Antibody variants against a Micromonospora DUF4304 protein

The starting design is an antibody Fv, a pair of heavy-chain and light-chain variable domains, with no reliably predicted position on its target, a DUF4304 domain-containing protein from Micromonospora. All structures and binding outcomes here are computed, not measured.

Target: MGDVRATYRAMLRDDIAPALRALGFSSRYSLPDPESWALLGFQSSRFNTSESLTFTVNLCAVSRLVWESRRREQGHLPEKPSPRTFYGHFVWSCRLGHVMPVDKDVWWNLDEDAEAKGVASEVVAAISAYGLPSLRERL

Starting design: VH: QVQLQESGPGLVKPSETLSLTCTVSGFSVSESSMHWVRQAPGKGLEWLGVITIIGRPYYNTPFTSRLTISVDTSKNQFSLKLSSVTAADTAVYYCARYKHWAFAHWGQGTLVTVSS VL: EIVLTQSPDFQSVTPKEKVTITCRASQSEVYDMHWYQQKPDQSPKLLIKHISELESGIPSRFSGSGSGTDFTLTINSLEAEDAATYYCQQTQVYPLTFGQGTKLEIK

This is the structural model for those sequences.
């Protein structure tokens, strides 16, 4: 496969993850809270090629009490929700673009290594300005 | 400590615009979605609408043509305007802070009477 | 729109009795419920969030439960200061909605 996928993984590891930790996210991009799950996750497009990759950011939040009640009914549910999974109305979920002023599904594009730091900066800024406040409101 | 306080005229004439302000302390208006709820005398609670954390309003269906909710971050205030009022709009108006899925903080409420 | 139907609308109760108030959601996509107490001439006060989680400072005689579309607020050993109107609320789907209220009076 292509260098773009390796570039994406390196960007997440080296550029995005440290910045999100500085914003208060733990590993796997959760905001620590005793009463709620609040998470974000990255999702790359199924239609990516070795030379062009697009990805987006998913947000989710749910009360731990509500989540555990649902887990007792559905034994296959994981310990914490996945931001990549739609669980219906009992988990608040949203693409980052829908909490941004544009109010549309927003995807970032990565075509070459030189773009990685600029793309990472844009993504972190959007998370900081719009994603993080939306998650914190649910803590 | 978190406080919310509604203010505005207690009496509004029919067909005019009801205008209220919610002044907030103990948090920034940019950190929470803020809601307006009203209660006609002797009646239940009626959700009017919200301004979300990013400044996008959503209004309950009966009010979509008459209601404006806005925010002033420099004054740490939320505002409500309800146009073309009638006696049916006589109510106590509350502002409420959405946090952790519920309304944990409410203003004291302000009575607005619509009368000629 | 999600309609929340409370029962009863009104109840006259004796101190120290157990009181149960029910709230039924019109649609099964409602999984969560919050409860408020409103005393005369006061703003609503959050009692219970997320079906059964007592808010800080709320007496332990209050409890909540729910299954399916049916939710309950229970007051074990009613006290005089519990005379109030009680509302259930959902915040999962716009428009946000409240139940019509249940008024408790002391005999």
């Amino acid at each position: 496969m292509g260098d773009v996928r390796a570039t994406y993984r390196a960007m997440l590891r080296d550029d995005i993850a440290p910045a999100l930790r500085a914003l208060g996210f733990s590993s796997r991009y959760s905001l620590p809270d005793p009463e709620s799950w609040a998470l974000l996750g990255f999702q790359s497009s199924r239609f990516n090629t070795s030379e062009s990759l697009t990805f987006t950011v998913n947000l989710c939040a749910v009360s731990r009490l509500v989540w555990e009640s649902r887990r007792r009914e559905q034994g296959h549910l994981p310990e914490k929700p996945s931001p990549r999974t739609f669980y219906g109305h009992f988990v608040w979920s949203c693409r980052l673009g829908h909490v941004m002023p544009v109010d549309k599904d927003v995807w970032w594009n990565l075509d070459e290594d030189a773009e990685a730091k600029g793309v990472a900066s844009e993504v972190v800024a959007a998370i900081s300005a719009y994603g993080l406040p939306s998650l914190r409101e649910r803590l | 400590q978190v406080q919310l306080q509604e203010s505005g005229p207690g009496l509004v004439k029919p067909s005019e615009t009801l205008s209220l302000t919610c002044t907030v302390s103990g948090f920034s208006v940019s950190e929470s979605s803020m809601h307006w709820v009203r209660q006609a005398p002797g009646k239940g609670l009626e959700w009017l609408g919200v301004i979300t954390i990013i400044g996008r309003p959503y209004y309950n269906t009966p009010f979509t043509s008459r209601l404006t909710i806005s925010v002033d971050t420099s004054k740490n205030q939320f505002s409500l305007k309800l146009s073309s009022v009638t006696a049916a709009d006589t109510a106590v108006y509350y502002c409420a802070r959405y946090k952790h899925w519920a309304f944990a903080h409410w203003g004291q409420g302000t009575l607005v009477t619509v009368s000629s | 729109e999600i309609v929340l139907t409370q029962s009863p609308d009104f109840q006259s109760v004796t101190p120290k009795e157990k009181v149960t108030i029910t709230c039924r959601a019109s649609q099964s996509e409602v999984y969560d419920m919050h409860w408020y107490q409103q005393k005369p001439d006061q703003s609503p006060k959050l009692l219970i969030k997320h079906i059964s989680e007592l808010e800080s400072g709320i007496p332990s005689r209050f409890s909540g439960s729910g299954s399916g579309t049916d939710f309950t607020l229970t007051i074990n050993s009613l006290e005089a200061e519990d005379a109030a109107t009680y509302y259930c609320q959902q915040t999962q789907v716009y428009p946000l909605t409240f139940g019509q209220g249940t008024k408790l009076e002391i005999k």

Numbering runs sequentially along each chain. Each trial alters the template, the best design so far, and is compared with it.

What does heavy-chain R56Y, in CDR-H2, do to the interaction with the target? It is predicted to loosen it. A flexible, positive side chain becomes a neutral aromatic one, but neither design settles clearly enough to show which contacts suffer.

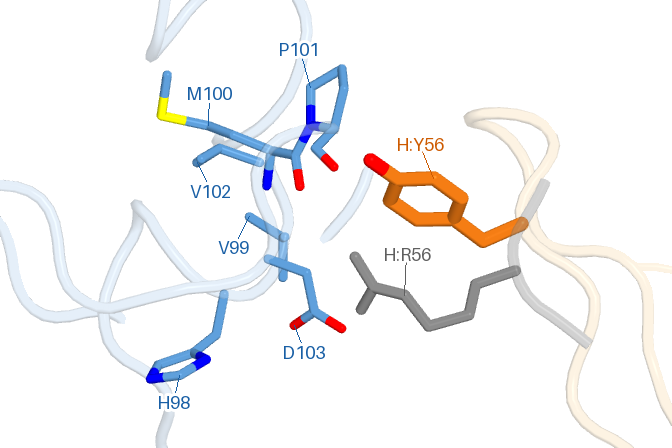
Heavy-chain R56Y near target H98, M100 and D103, with the old side chain gray, the new one orange and target residues blue. These views use one predicted model apiece and draw its polar contacts as dashes; the text counts only contacts that most of the models share.

Is heavy-chain R56K/light-chain Y31F harmful or helpful? Harmful, by prediction. Lysine keeps the charge with fewer hydrogen-bond donors, while phenylalanine keeps the CDR-L1 ring without its hydroxyl. Either loss could matter.

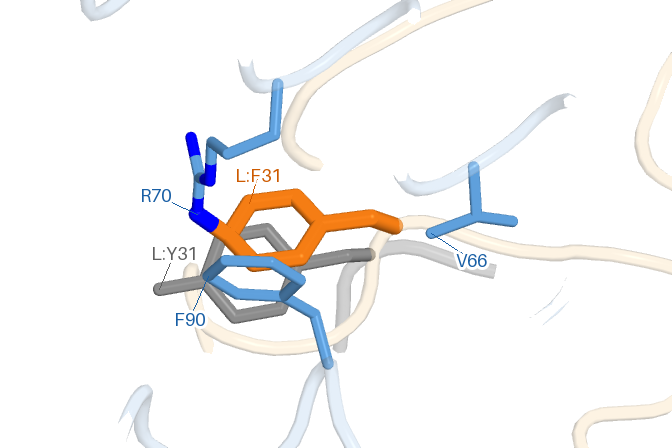
Light-chain Y31F near target V66, R70 and F90.

Would you expect light-chain Y31H/H50Q to destabilise the complex? Yes, it is likely destabilised. The CDR-L1 ring shrinks and a CDR-L2 ring becomes a flexible amide, but no dependable contacts explain the result.

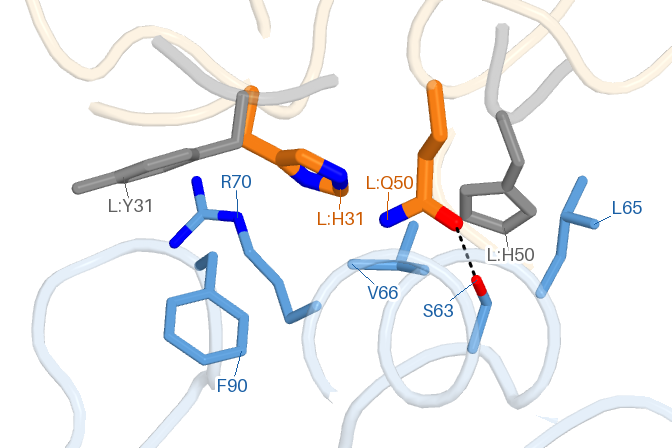
Light-chain Y31H/H50Q near target S63, V66, R70 and F90.

How does heavy-chain Y98L/light-chain Y31W affect the interaction? Predicted binding is about the same, so the template stays. Neither the smaller leucine in CDR-H3 nor the larger tryptophan in CDR-L1 touches the target consistently.

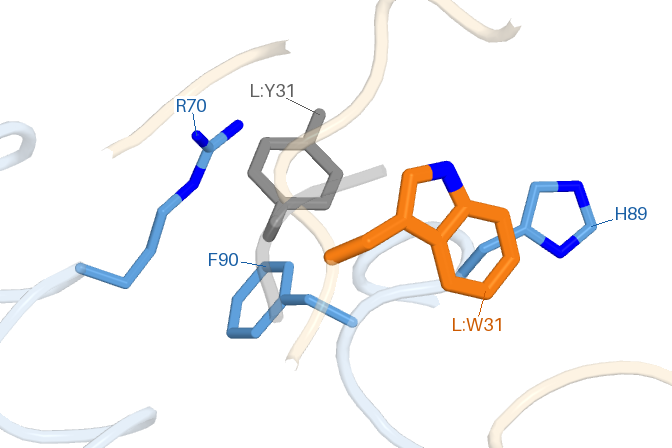
Light-chain Y31W near target R70, H89 and F90.

Does light-chain E29I/D32Y help or harm? It harms modelled binding. CDR-L1 trades two negative charges for more hydrophobic side chains. The binder's placement remains uncertain, and so does the cause.

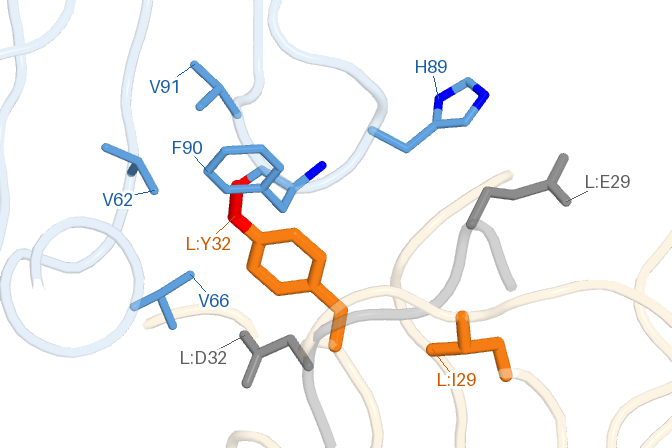
Light-chain E29I/D32Y near target V66, H89 and F90.

Should heavy-chain I53R/light-chain Y31F destabilise the complex? Yes, the computed complex is less stable. CDR-H2 gains a charge at a hydrophobic position and CDR-L1 again loses its hydroxyl. Their effects cannot be separated.

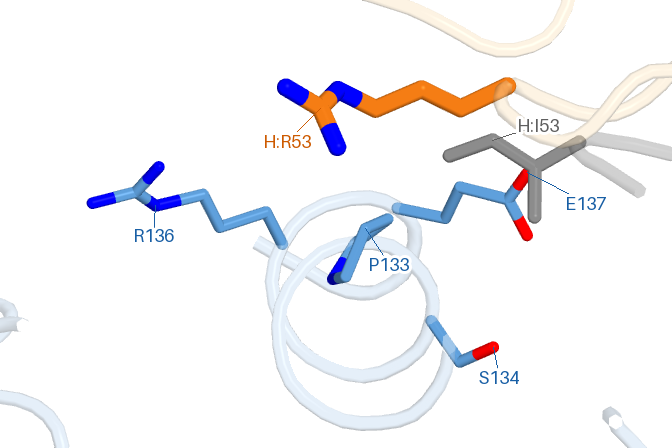
Heavy-chain I53R near target P133, R136 and E137.

What does heavy-chain K99Y do to the interaction? It loosens it in the prediction. This CDR-H3 position may prefer a flexible amine to a bulky ring, though there is no trustworthy structure to check.

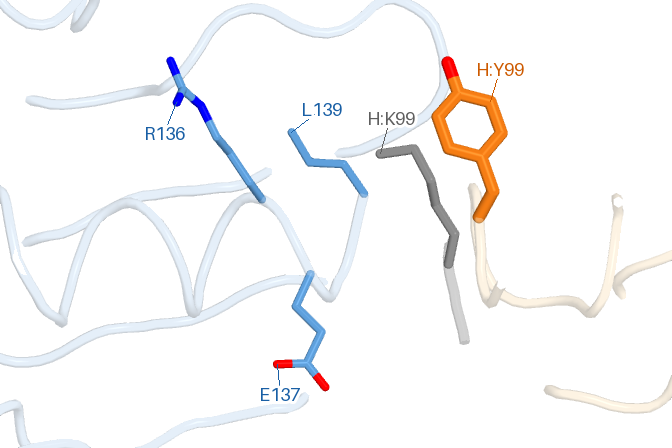
Heavy-chain K99Y near target R136, E137 and L139.

Is heavy-chain R56E/H100N harmful or helpful? Harmful, the prediction suggests. One change reverses a CDR-H2 charge and the other replaces a CDR-H3 ring with a small amide. Their contacts remain unresolved.

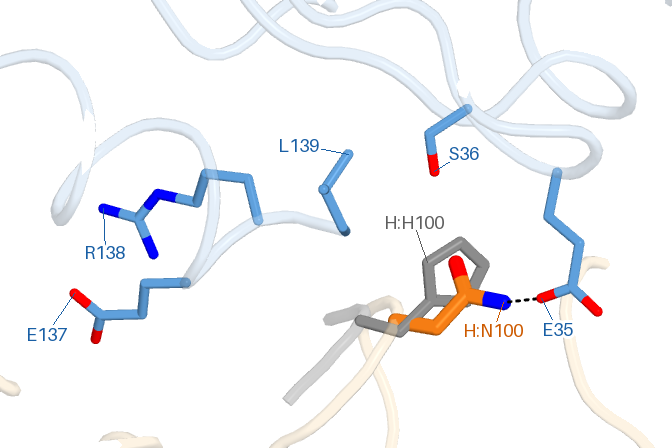
Heavy-chain H100N near target E35, R138 and L139.

Would you expect heavy-chain R56A/Y98H to destabilise the complex? Yes, stability likely falls. Alanine removes most of the arginine side chain, and histidine offers a smaller ring than tyrosine. Every replacement of heavy-chain R56 has accompanied a setback, suggesting that arginine itself is useful.

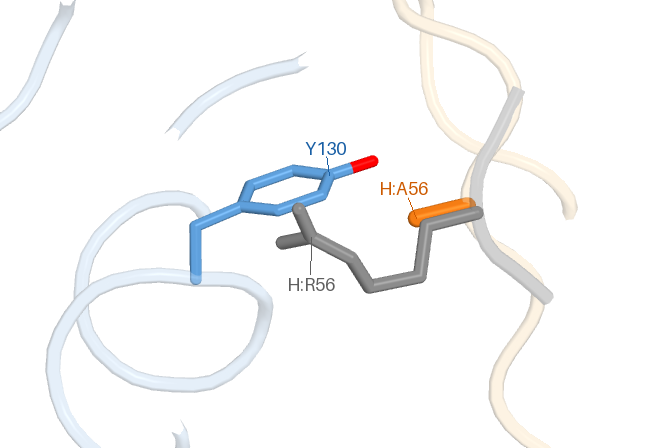
Heavy-chain R56A near target Y130, with the old binder laid onto the new pose.

What happens to the interaction with heavy-chain I53L/K99D? It is predicted to tighten greatly, and this variant becomes the template. The binder now has a defined position. Heavy-chain L53 rests against R136 and E137 on a target helix, with a backbone hydrogen bond to E137, while heavy-chain D99 only grazes target L139. Leucine branches farther from the backbone than isoleucine and may fit this helix better, but the trial isolates neither change.

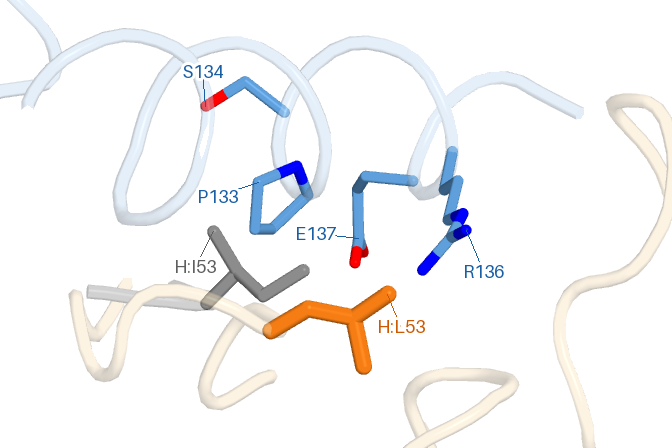
Heavy-chain I53L near target P133, S134, R136 and E137.

Is light-chain E29D/Q92I harmful or helpful? Helpful, by prediction, and both changes enter the template. Light-chain D29 retains glutamate's packing and hydrogen bond with target H89, adds a bond to that residue's backbone, and bonds backbone to backbone with target F90. In CDR-L3, I92 packs against target H89 and F90, which glutamine only brushed. A shorter acid and a hydrophobic side chain together seem to suit this aromatic loop.

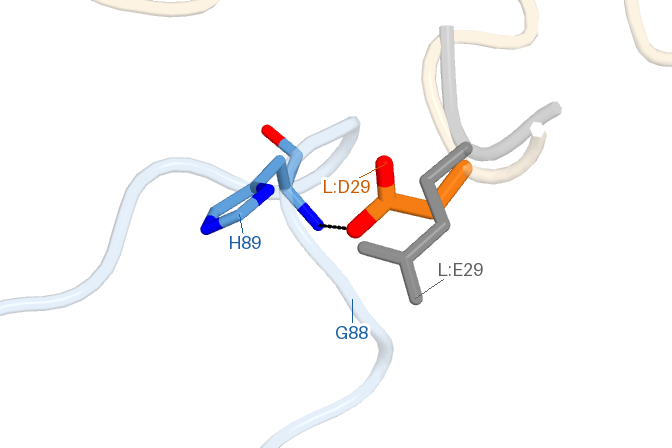
Light-chain E29D near target G88 and H89.

Would you expect heavy-chain D99K to destabilise the complex? No, it is likely stabilised, and the restored lysine is carried forward. Where aspartate hardly reached target L139, lysine hydrogen-bonds to its backbone. Heavy-chain H100 and W101 also gain backbone-to-backbone bonds with target R138, although heavy-chain L53 leaves target R136 and heavy-chain H100 leaves target D33. A long, positive donor probably suits this spot better than an acid or a tyrosine. The result also suggests that heavy-chain I53L drove the earlier large gain.

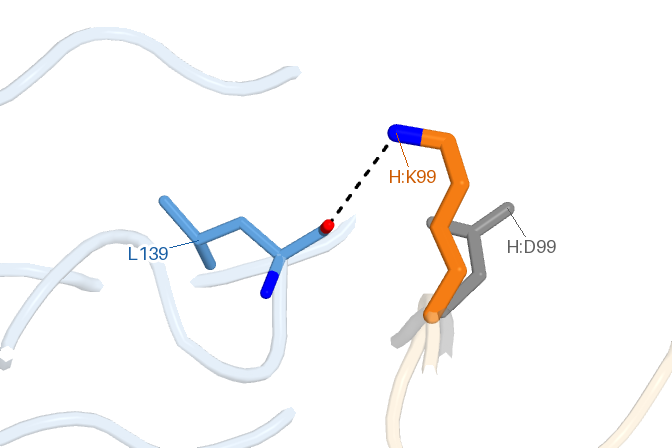
Heavy-chain D99K near target L139.

What does heavy-chain W101F/light-chain V93I do to the interaction? It loosens the modelled interaction sharply. In CDR-H3, W101 lies against target strand residues A61, V62 and S63, as well as R138. Phenylalanine loses the S63 contact, and both backbone bonds to target R138 disappear. In CDR-L3, I93 touches target H89 just as valine did, so the smaller ring is the likelier cause.

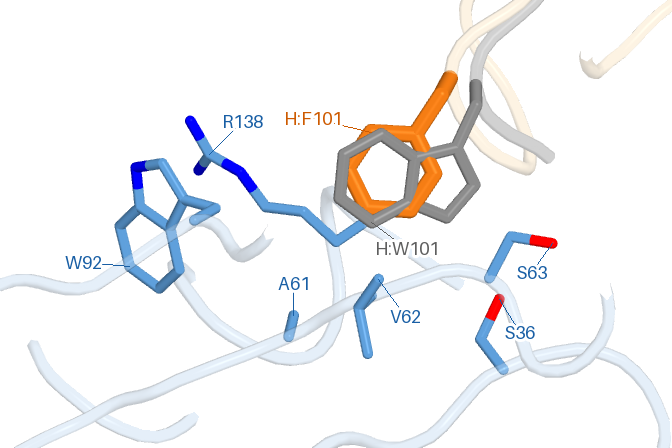
Heavy-chain W101F near target A61, V62, S63 and R138.

Does heavy-chain I54T help or harm? It harms predicted binding. This CDR-H2 isoleucine covers a hydrophobic patch formed by target V99, Y130 and P133. Threonine no longer reaches V99 and is probably too small and polar for the patch. Heavy-chain Y98 also loses its packing with target R138, and heavy-chain W101 its backbone bond there.

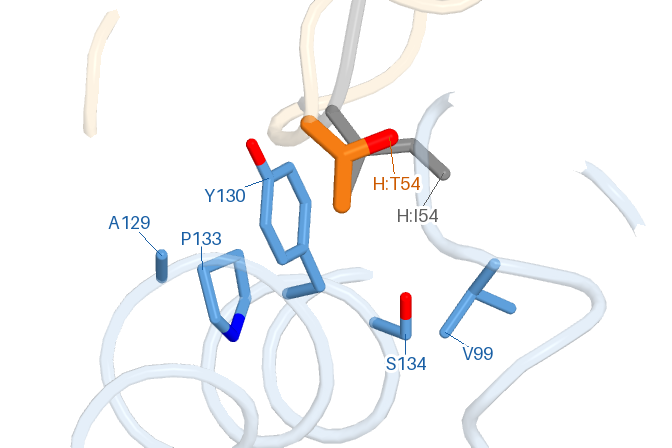
Heavy-chain I54T near target V99, Y130 and P133.

Should heavy-chain W101Y/light-chain Y31F destabilise the complex? Yes, the predicted loss is large. Heavy-chain Y101 hydrogen-bonds to the backbone of target R138, but lacks tryptophan's backbone-to-backbone bond and its contact with target A61. Light-chain F31 still lies against target R70 and F90, but without a hydroxyl it loses the bond to R70. Heavy-chain R56 and Y98 lose packing too, so the damage may be spread across the interface.

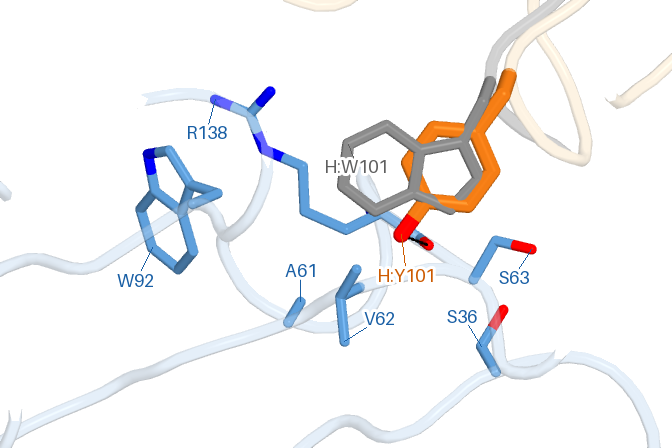
Heavy-chain W101Y near target A61, V62, S63 and R138.

How does heavy-chain W101E/light-chain H50T affect the interaction? It is expected to loosen it severely. In the template, heavy-chain W101 spans the target strand and R138, while light-chain H50 meets target S63 and V66. The variant cannot be placed reliably, plausibly because an acid and a small alcohol cannot replace the packing of those rings.

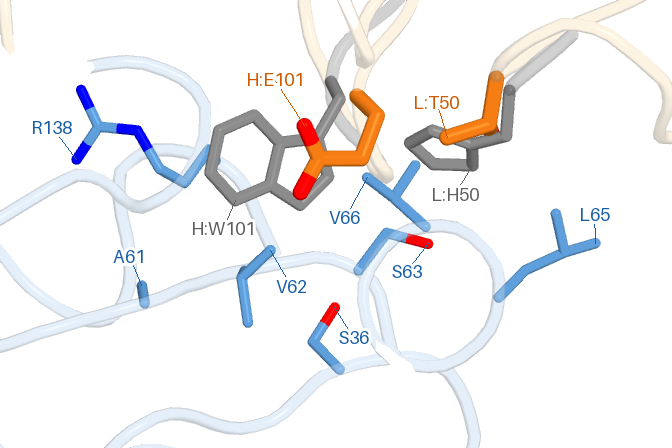
Heavy-chain W101E/light-chain H50T near target S63, V66 and R138, with the variant laid onto the template's pose.

Is heavy-chain Y98W/W101F harmful or helpful? Very harmful, by prediction. Heavy-chain Y98 touches target E137 and R138; tryptophan there adds a hydrogen bond to the E137 backbone but gives up R138. Heavy-chain F101 again misses target S63, and both backbone bonds to target R138 vanish. A larger ring elsewhere in the loop apparently cannot compensate.

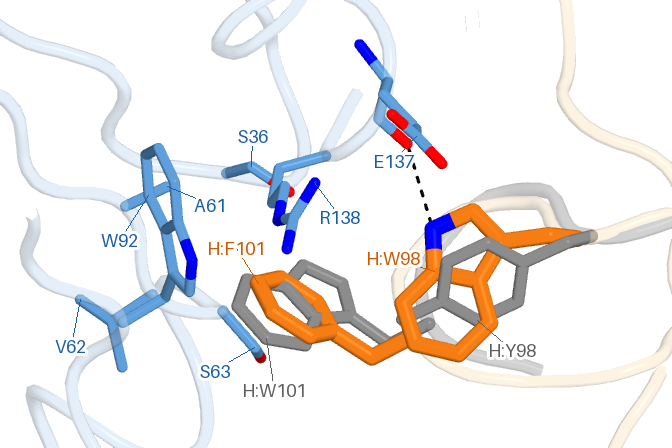
Heavy-chain Y98W/W101F near target V62, S63, E137 and R138.

The best design overall carries heavy-chain I53L and light-chain E29D/Q92I, with heavy-chain K99 as in the start. Its interface is confidently modelled, and its predicted binding is far better than the starting design's.

Final design: VH: QVQLQESGPGLVKPSETLSLTCTVSGFSVSESSMHWVRQAPGKGLEWLGVITLIGRPYYNTPFTSRLTISVDTSKNQFSLKLSSVTAADTAVYYCARYKHWAFAHWGQGTLVTVSS VL: EIVLTQSPDFQSVTPKEKVTITCRASQSDVYDMHWYQQKPDQSPKLLIKHISELESGIPSRFSGSGSGTDFTLTINSLEAEDAATYYCQQTIVYPLTFGQGTKLEIK

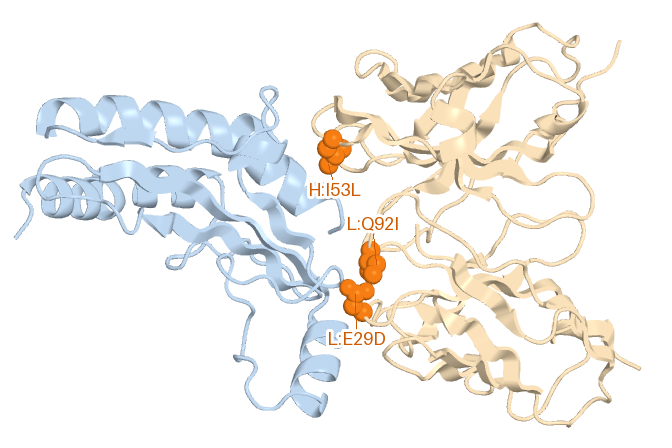
The whole final complex, with the target pale blue, the binder pale orange and side chains that differ from the start as orange spheres.

The predictions favor a heavy chain that grips target E137, R138 and L139. Heavy-chain S33 and L53 hydrogen-bond to the first, Y98 lies across the first two, and K99 and H100 bond to the target backbone. Heavy-chain W101 links this segment to the target strand at A61 to S63. Every variant replacing it fares far worse, though each carries a second change. The heavy chain also appears to need hydrophobic I54 for the patch around target V99, and R56 for a salt bridge with target D103 and bonds to the backbone of target H98 and M100.

On the light chain, the predictions favor D29 and hydrophobic I92 as a pair near target H89 and F90, although only I92 retains clear contacts in the final model. Light-chain Y31 offers both a ring and a hydroxyl to target R70, and light-chain H50 covers target S63 and V66. The predictions discourage shrinking heavy-chain W101, making heavy-chain I54 polar, replacing heavy-chain R56, or exchanging heavy-chain K99 for aspartate or tyrosine.